# Mutating a minibinder against ComFB

The target was the competence protein ComFB from Spongiibacter.

Target sequence: MFLSEDVHNFMEALVEEEFSRRNLPSQYERSYLEDLFCLSLNALPAKYVRHALDMRMYMSPEERGELELQVRKAVENASEILRRDRRSENRDD

Starting binder sequence: SALERAERALLREVNRQIRIARRRAARIGDSALAKRFIRAHFRREHFRLDLAIFKLLDAGHPKQEVRRIYFMLYNRLRRAREELVRAQ

Predicted structure:
């Protein structure tokens, strides 16, 4: 048994929800979405939990709004990073 | 009710994913690879459950009922993962 099977970063769900809000899965290939997901998460403070439901259920509307804004900005910044880096990488091929 | 229908749909999906995991793990010959598949499969299914449960909370369903549904399904997924990993 590995502990990582039962412990999660709550921020993963928030980033996934932001991707859905932006309708990103319909616009980009999986590899791009995976890169964006990683970059977004690395720019956010981790919130490790056993049950994401408990954190979501007891979070105030104000706390939720603050986290959602933080996630939105992280995704926006990650998008800019990938736009610059992927254009640079692809030009040499 | 809408919540009862959602609960039944989620239970059917959880059970379907457990059957898929059992069937596919049985086709993998190597124990380490089978365990890796099982762990990845259930990590994905736990995440899918979280997102589905968040939608039920956001829809305004009673918190205690949503919590009951969550733990019933969470424990079903966890038990199935543990059983399948142990069997490899």
């Amino acid at each position: 048994m590995f502990l990582s099977e039962d412990v999660h970063n709550f921020m993963e769900a928030l980033v996934e929800e932001e991707f859905s809000r932006r309708n990103l899965p319909s616009q980009y290939e999986r590899s791009y979405l995976e890169d964006l997901f990683c970059l977004s998460l690395n720019a956010l403070p981790a919130k490790y939990v056993r049950h994401a439901l408990d954190m979501r259920m007891y979070m105030s509307p104000e706390e939720r709004g603050e986290l959602e804004l933080q996630v939105r900005k992280a995704v926006e910044n990650a998008s800019e990073i990938l736009r610059r880096d992927r254009r640079s990488e692809n030009r040499d091929d | 009710s809408a919540l009862e229908r959602a609960e039944r749909a989620l239970l059917r999906e959880v059970n379907r994913q457990i059957r898929i995991a059992r069937r596919r793990a049985a086709r993998i010959g190597d124990s380490a690879l089978a365990k890796r598949f099982i762990r990845a499969h259930f990590r994905r299914e736990h995440f899918r459950l979280d997102l589905a449960i968040f939608k039920l909370l956001d829809a305004g369903h009673p918190k205690q009922e949503v919590r009951r549904i969550y733990f019933m399904l969470y424990n079903r997924l966890r038990r199935a993962r543990e059983e399948l990993v142990r069997a490899q």

All structures and binding effects here were computed, not measured, and may be mistaken.

## Step 1: F47L

F47, on the binder's second helix, lay against target E12, A13 and E16. With leucine in its place, the design ranked higher and became the current lead. L47 kept target A13 and E16 but let go of E12. Binder H46 and D50 gained contact with target H8 and A52 respectively, while binder L57 left target L53. The smaller side chain may have let the helix settle more comfortably.

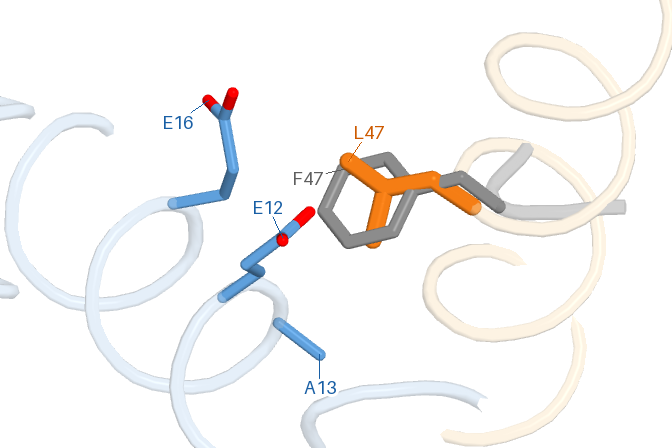
F47L beside target E12, A13 and E16, with the old side chain gray, the new one orange and target residues blue. Only one of the repeated predictions is pictured each time, with dashes for its possible hydrogen bonds; the text follows the consensus of the predictions, so the two can differ.

## Step 2: R78K

Lysine replaced R78 on the binder's third helix, which touched target D6, formed a salt bridge with it and sat near the positive target R50. Predicted affinity was about the same, and the current lead stayed. K78 kept the salt bridge and was clear of target R50, suggesting that either positive side chain could serve.

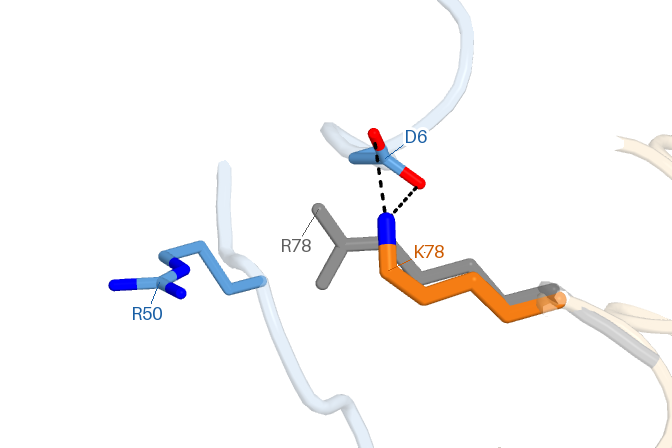
R78K with target D6 and R50.

## Step 3: F54W

Binder F54, nestled among target F10, A13, A52 and R56, was enlarged to tryptophan. The design ranked far lower. W54 still met target F10 and R56 but traded A13 and A52 for L14, M59 and R64, and binder H46, L51 and I53 each lost contacts. The double ring probably could not fit the original hollow and disturbed its neighbours.

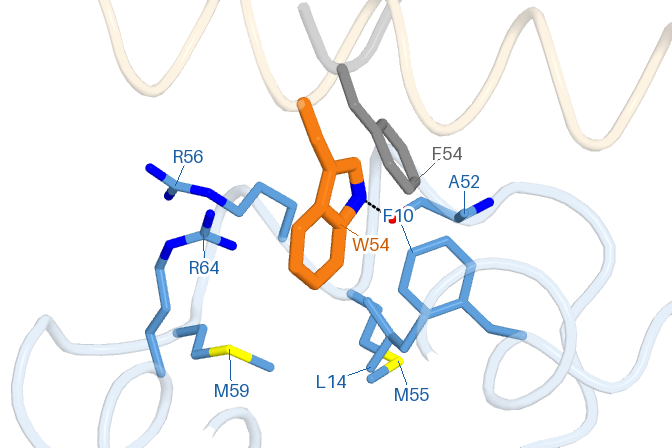
F54W among target F10, L14, A52, M55, R56, M59 and R64.

## Step 4: L51R

This mutation put arginine at binder L51, which rested against target A13, E16 and E17. Predicted affinity was far lower. R51 formed a salt bridge with target E16, but the leucine's close packing disappeared, and binder L47 and F54 also lost target A13. An exposed ion pair apparently could not repay the loss of nonpolar cover over that alanine.

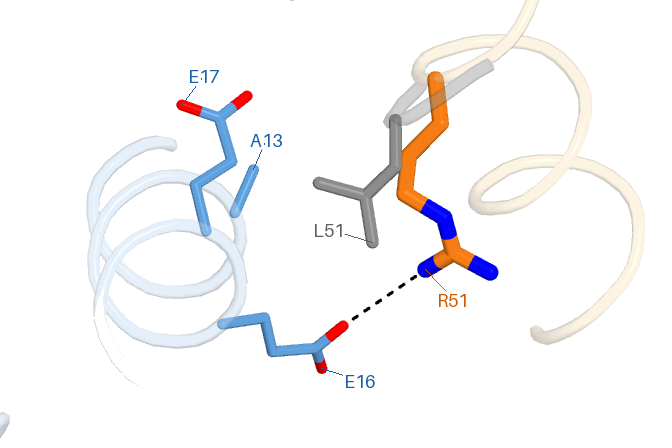
L51R beside target A13, E16 and E17.

## Step 5: R39K, F54Y, F71V and R81E

Four binder residues changed together. R39 had touched target F2 and E5, F54 had filled the hollow by target F10, F71 had leaned on target H51, and R81 had paired with target E5 and D6. The combination ranked far lower, and it could not be placed reliably on the target. Glutamate at binder position 81 would plausibly repel the acidic partners there, but no single mutation could be blamed.

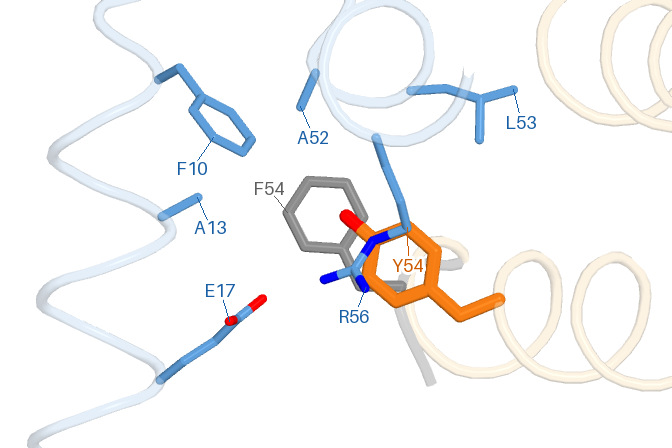
F54Y with target F10, A13, E17, A52, L53 and R56.

## Step 6: I53V

Binder I53, which touched target L53, was shortened to valine. This design ranked higher and became the current lead, carrying F47L and I53V. V53 still reached target L53, and binder F54 and V66 now joined it there. Removing a methyl group may have let these nonpolar side chains close more snugly around the target leucine.

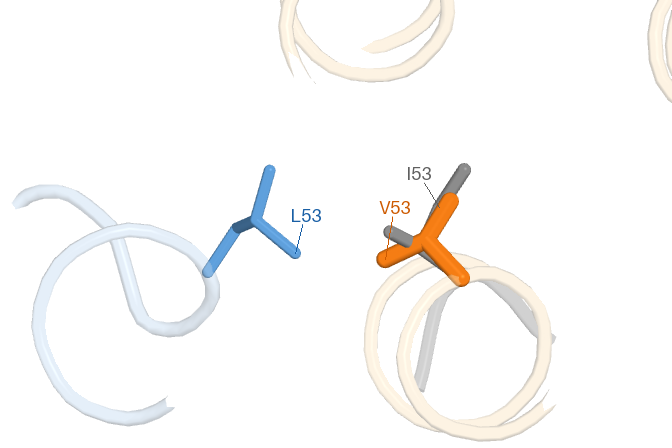
I53V next to target L53.

## Step 7: R78K

Lysine was tried again at binder R78, whose contact in the current lead was a salt bridge with target D6. The ranking was essentially unchanged, so the mutation was not kept. K78 made the same bridge, again suggesting that arginine's particular shape was dispensable here.

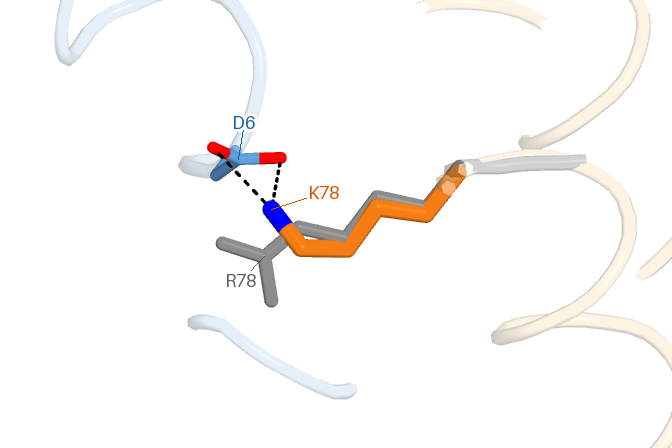
R78K next to target D6.

## Step 8: H46R

Binder H46 lay against target H8 and was changed to arginine. Predicted affinity stayed about level, and the current lead was retained. R46 kept the contact and added a hydrogen bond to target H8. Elsewhere, binder L51 gained target E17 while binder V66 lost target L53. These changes may have cancelled, or the new bond may have offered little over bonding to water.

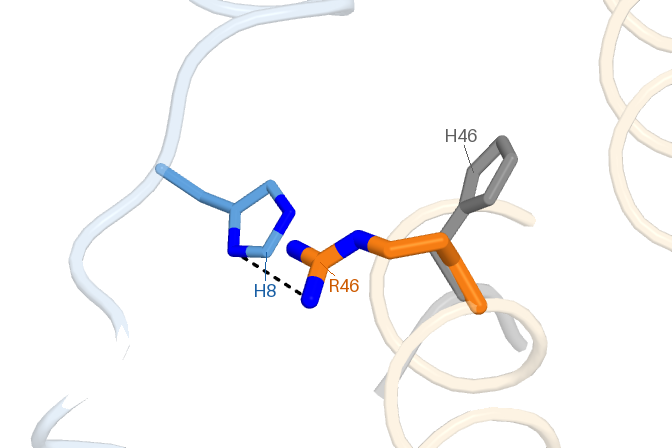
H46R beside target H8.

## Step 9: L47R, F54E, Y70R and F71L

On the binder's second helix, L47 had touched target A13 and E16, and F54 had occupied the hollow by target F10. On the third, Y70 and F71 had met target H51, with Y70 also reaching target L53. Mutating all four gave a design that ranked far lower, with no dependable model of the complex. Putting charges into closely packed sites was probably costly, although the individual effects could not be separated.

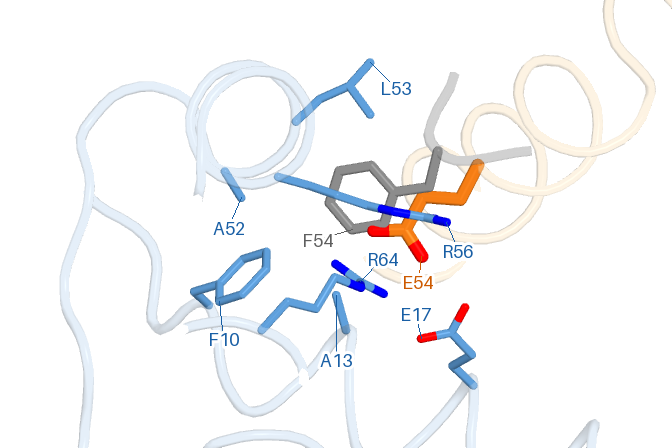
F54E with target F10, A13, E17, A52, L53, R56 and R64.

## Step 10: D58W

Tryptophan replaced binder D58, which formed salt bridges with target R56 and R64 while lying near the negative target E17. The result was a far lower predicted affinity. W58 found no lasting contact with the target. Any relief from repulsion by E17 seemed small beside the loss of pairing with the target's arginines.

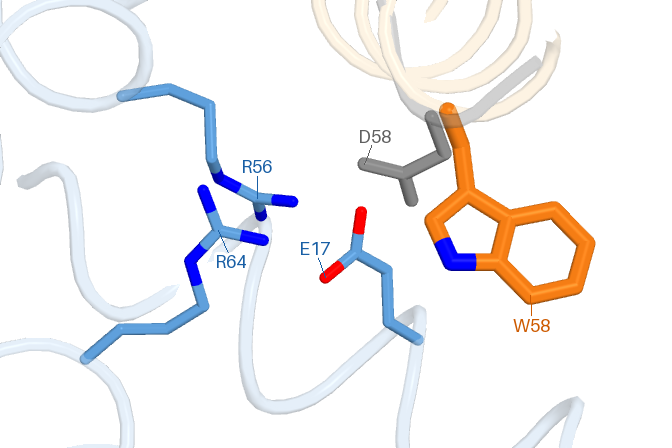
D58W near target E17, R56 and R64.

## Step 11: L57A, R67N, F71I and Y74H

All four mutations made binder side chains smaller. L57 and R67 had lain against target L53 and M57, R67 had also paired with target D54, and F71 and Y74 had touched target H51. The design ranked lower. A57 only grazed target L53, and I71 only grazed target H51. N67 kept target M57 but lost the salt bridge, while H74 stayed against target H51. Thinner packing and the missing charge pair were likely causes, in unknown shares.

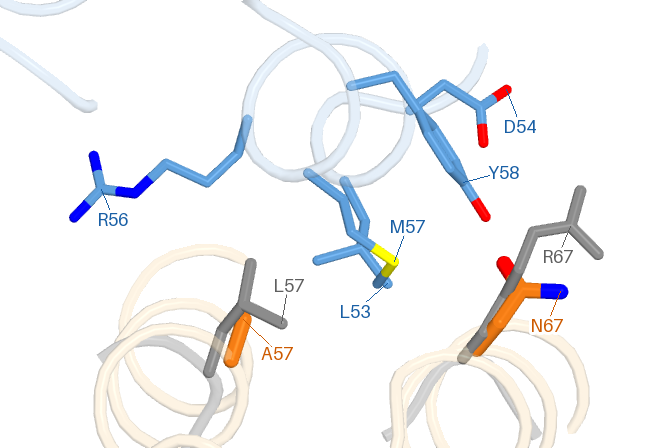
R67N and L57A with target L53, D54, R56, M57 and Y58.

## Step 12: D58E

Binder D58, the partner of target R56 and R64, was lengthened to glutamate. Predicted affinity came out lower. E58 kept the salt bridges and remained near target E17, and binder L51 gained contact with E17, so the contacts did not explain the drop. Perhaps the shorter aspartate held its charge in place with less loss of flexibility.

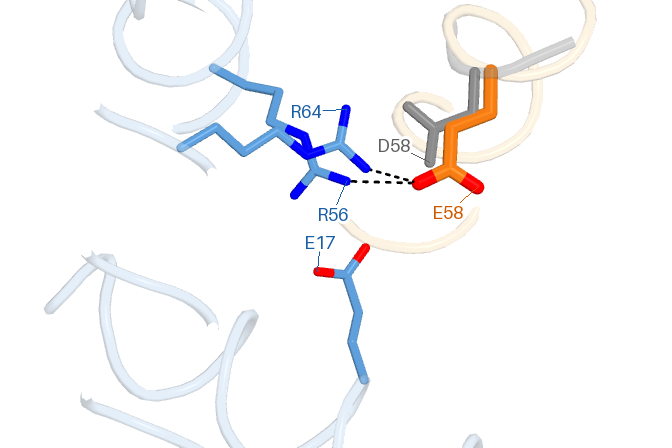
D58E near target E17, R56 and R64.

## Step 13: R81L

Binder R81 formed salt bridges with target E5 and D6, lay along E5 and hydrogen-bonded to its backbone. The leucine variant ranked lower than the current lead. L81 still touched target E5 but could make none of the polar interactions, which probably accounted for some of the loss. Binder R39 also lost its packing against target E5, and binder F54 and V66 came away from target L53.

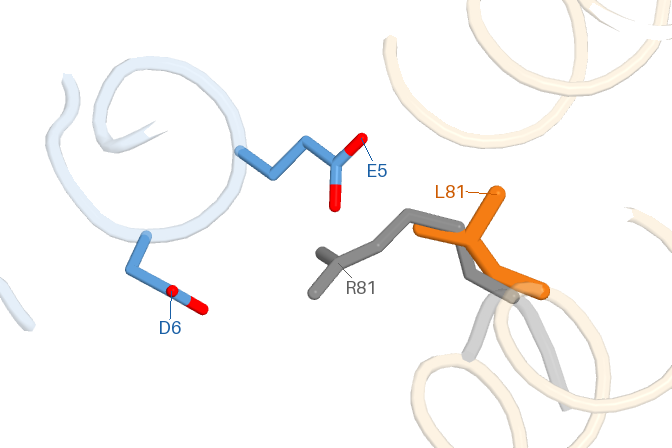
R81L beside target E5 and D6.

## Step 14: H46R, L47M, V53S and R78K

Before these mutations, binder H46 touched target H8, binder L47 met target A13 and E16, binder V53 met target L53, and binder R78 paired with target D6. Predicted affinity was higher, and all four mutations passed into the current lead.

R46 added a hydrogen bond to target H8, and M47 reached target E12 as well as A13 and E16. S53 only brushed target L53, while K78 kept its salt bridge. Flexible methionine may have followed the target helix better than leucine. H46R and R78K had each made little difference alone, but L47M and V53S were never tested separately, so the credit belonged to the combination.

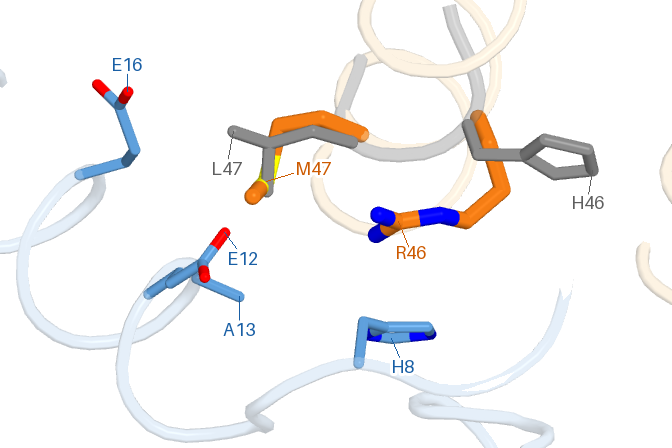
L47M and H46R with target H8, E12, A13 and E16.

## Step 15: M47Y

Binder M47, stretched across target E12, A13 and E16, was changed to tyrosine. This design ranked far lower. Y47 touched target E12 and hydrogen-bonded to it, but lost A13 and E16. Together with the gain from replacing phenylalanine in step 1, this suggested that a rigid ring fitted the site less well than a nonaromatic, nonpolar chain.

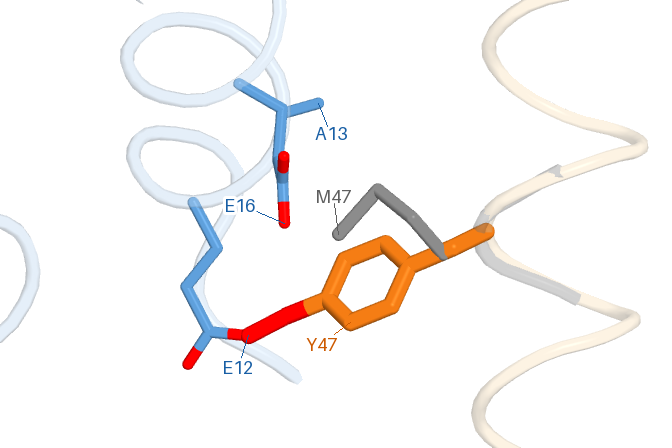
M47Y beside target E12, A13 and E16.

## Step 16: Y70L

Leucine replaced binder Y70, which rested on target H51 and L53 and hydrogen-bonded to the backbone of target A52. Predicted affinity was lower. L70 retained only target L53, and binder Y74 also lost target H51. New contacts elsewhere, including a hydrogen bond from binder K63 to the backbone of target M57, did not compensate. Tyrosine's ring and hydroxyl probably suited this site in a way leucine could not match.

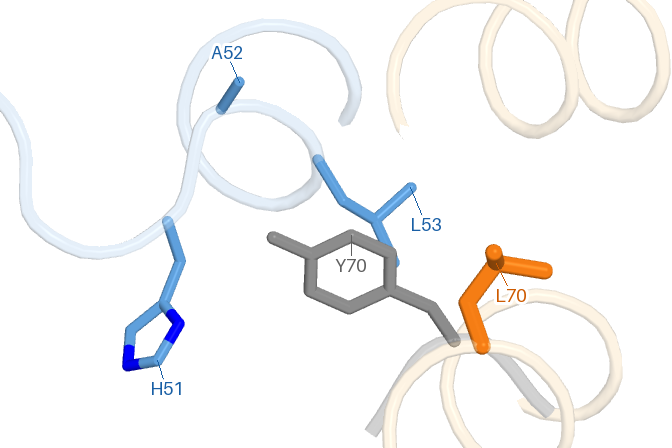
Y70L with target H51, A52 and L53.

## Step 17: F54M, R67M, Y74R and K78T

Binder F54 had filled the hollow by target F10, and binder R67 and K78 had paired with target D54 and D6 respectively. Binder Y74 had touched target H51 and hydrogen-bonded to the backbone of target R50. With all four mutated, the design ranked far lower, and its position on the target was too uncertain to read contacts from. Losing aromatic packing and charge pairs together was a plausible cause.

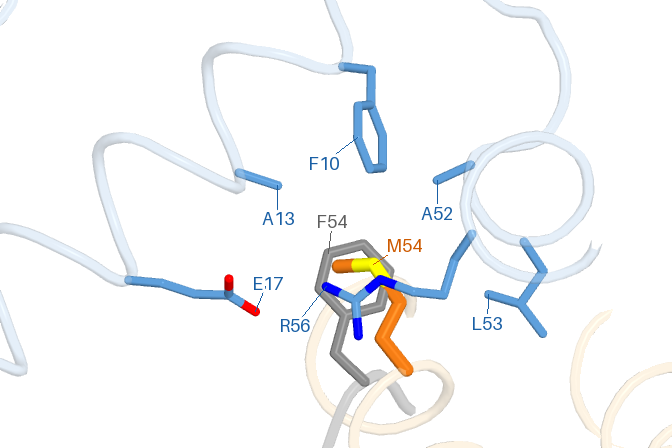
F54M with target F10, A13, E17, A52, L53 and R56.

## The final design: H46R, F47M, I53S and R78K

The design from step 14 was the best overall and ranked far higher than the starting binder. Its interface was modelled with confidence.

Final binder sequence: SALERAERALLREVNRQIRIARRRAARIGDSALAKRFIRAHFRRERMRLDLASFKLLDAGHPKQEVRRIYFMLYNRLKRAREELVRAQ

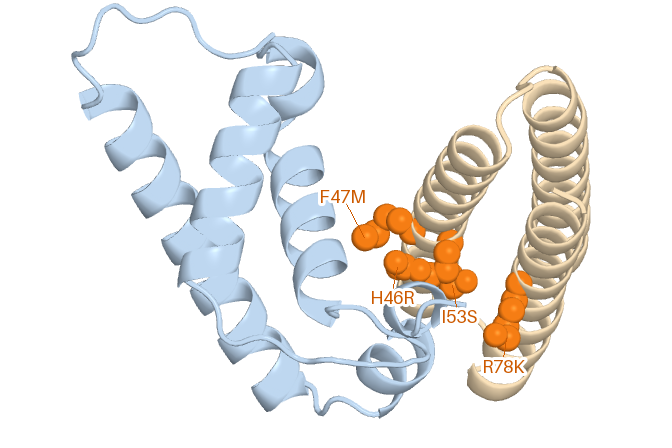
The whole final complex, with the target pale blue, the binder pale orange and side chains that differ from the start as orange spheres.

## What ComFB wanted from a binder

The predictions favored phenylalanine at binder position 54, seated among target F10, A13, E17, A52, L53 and R56. Tryptophan there ranked far lower, as did every combination that replaced it. Beside it, target A13 and the stems of the neighbouring glutamates were best covered by nonpolar, nonaromatic side chains: leucine at binder position 51, and methionine or leucine at 47.

Around target H51 and L53, the predictions favored tyrosine at binder position 70. Binder L57, R67, F71 and Y74 supported this patch, although they were only tested in groups. Binder position 53 could be small, with valine preferred to isoleucine and serine accepted in combination.

The favored charges complemented the target's: aspartate at binder position 58 for target R56 and R64, and arginine at binder position 81 for target E5 and D6. Binder position 78 accepted arginine or lysine, and 46 accepted histidine or arginine.

The changes to avoid, by these predictions, were a ring at binder position 47, arginine at 51, extra bulk at 54, a longer or uncharged side chain at 58, and leucine at 70 or 81. A new hydrogen bond or salt bridge did not raise predicted affinity when it came at the expense of packing over target A13.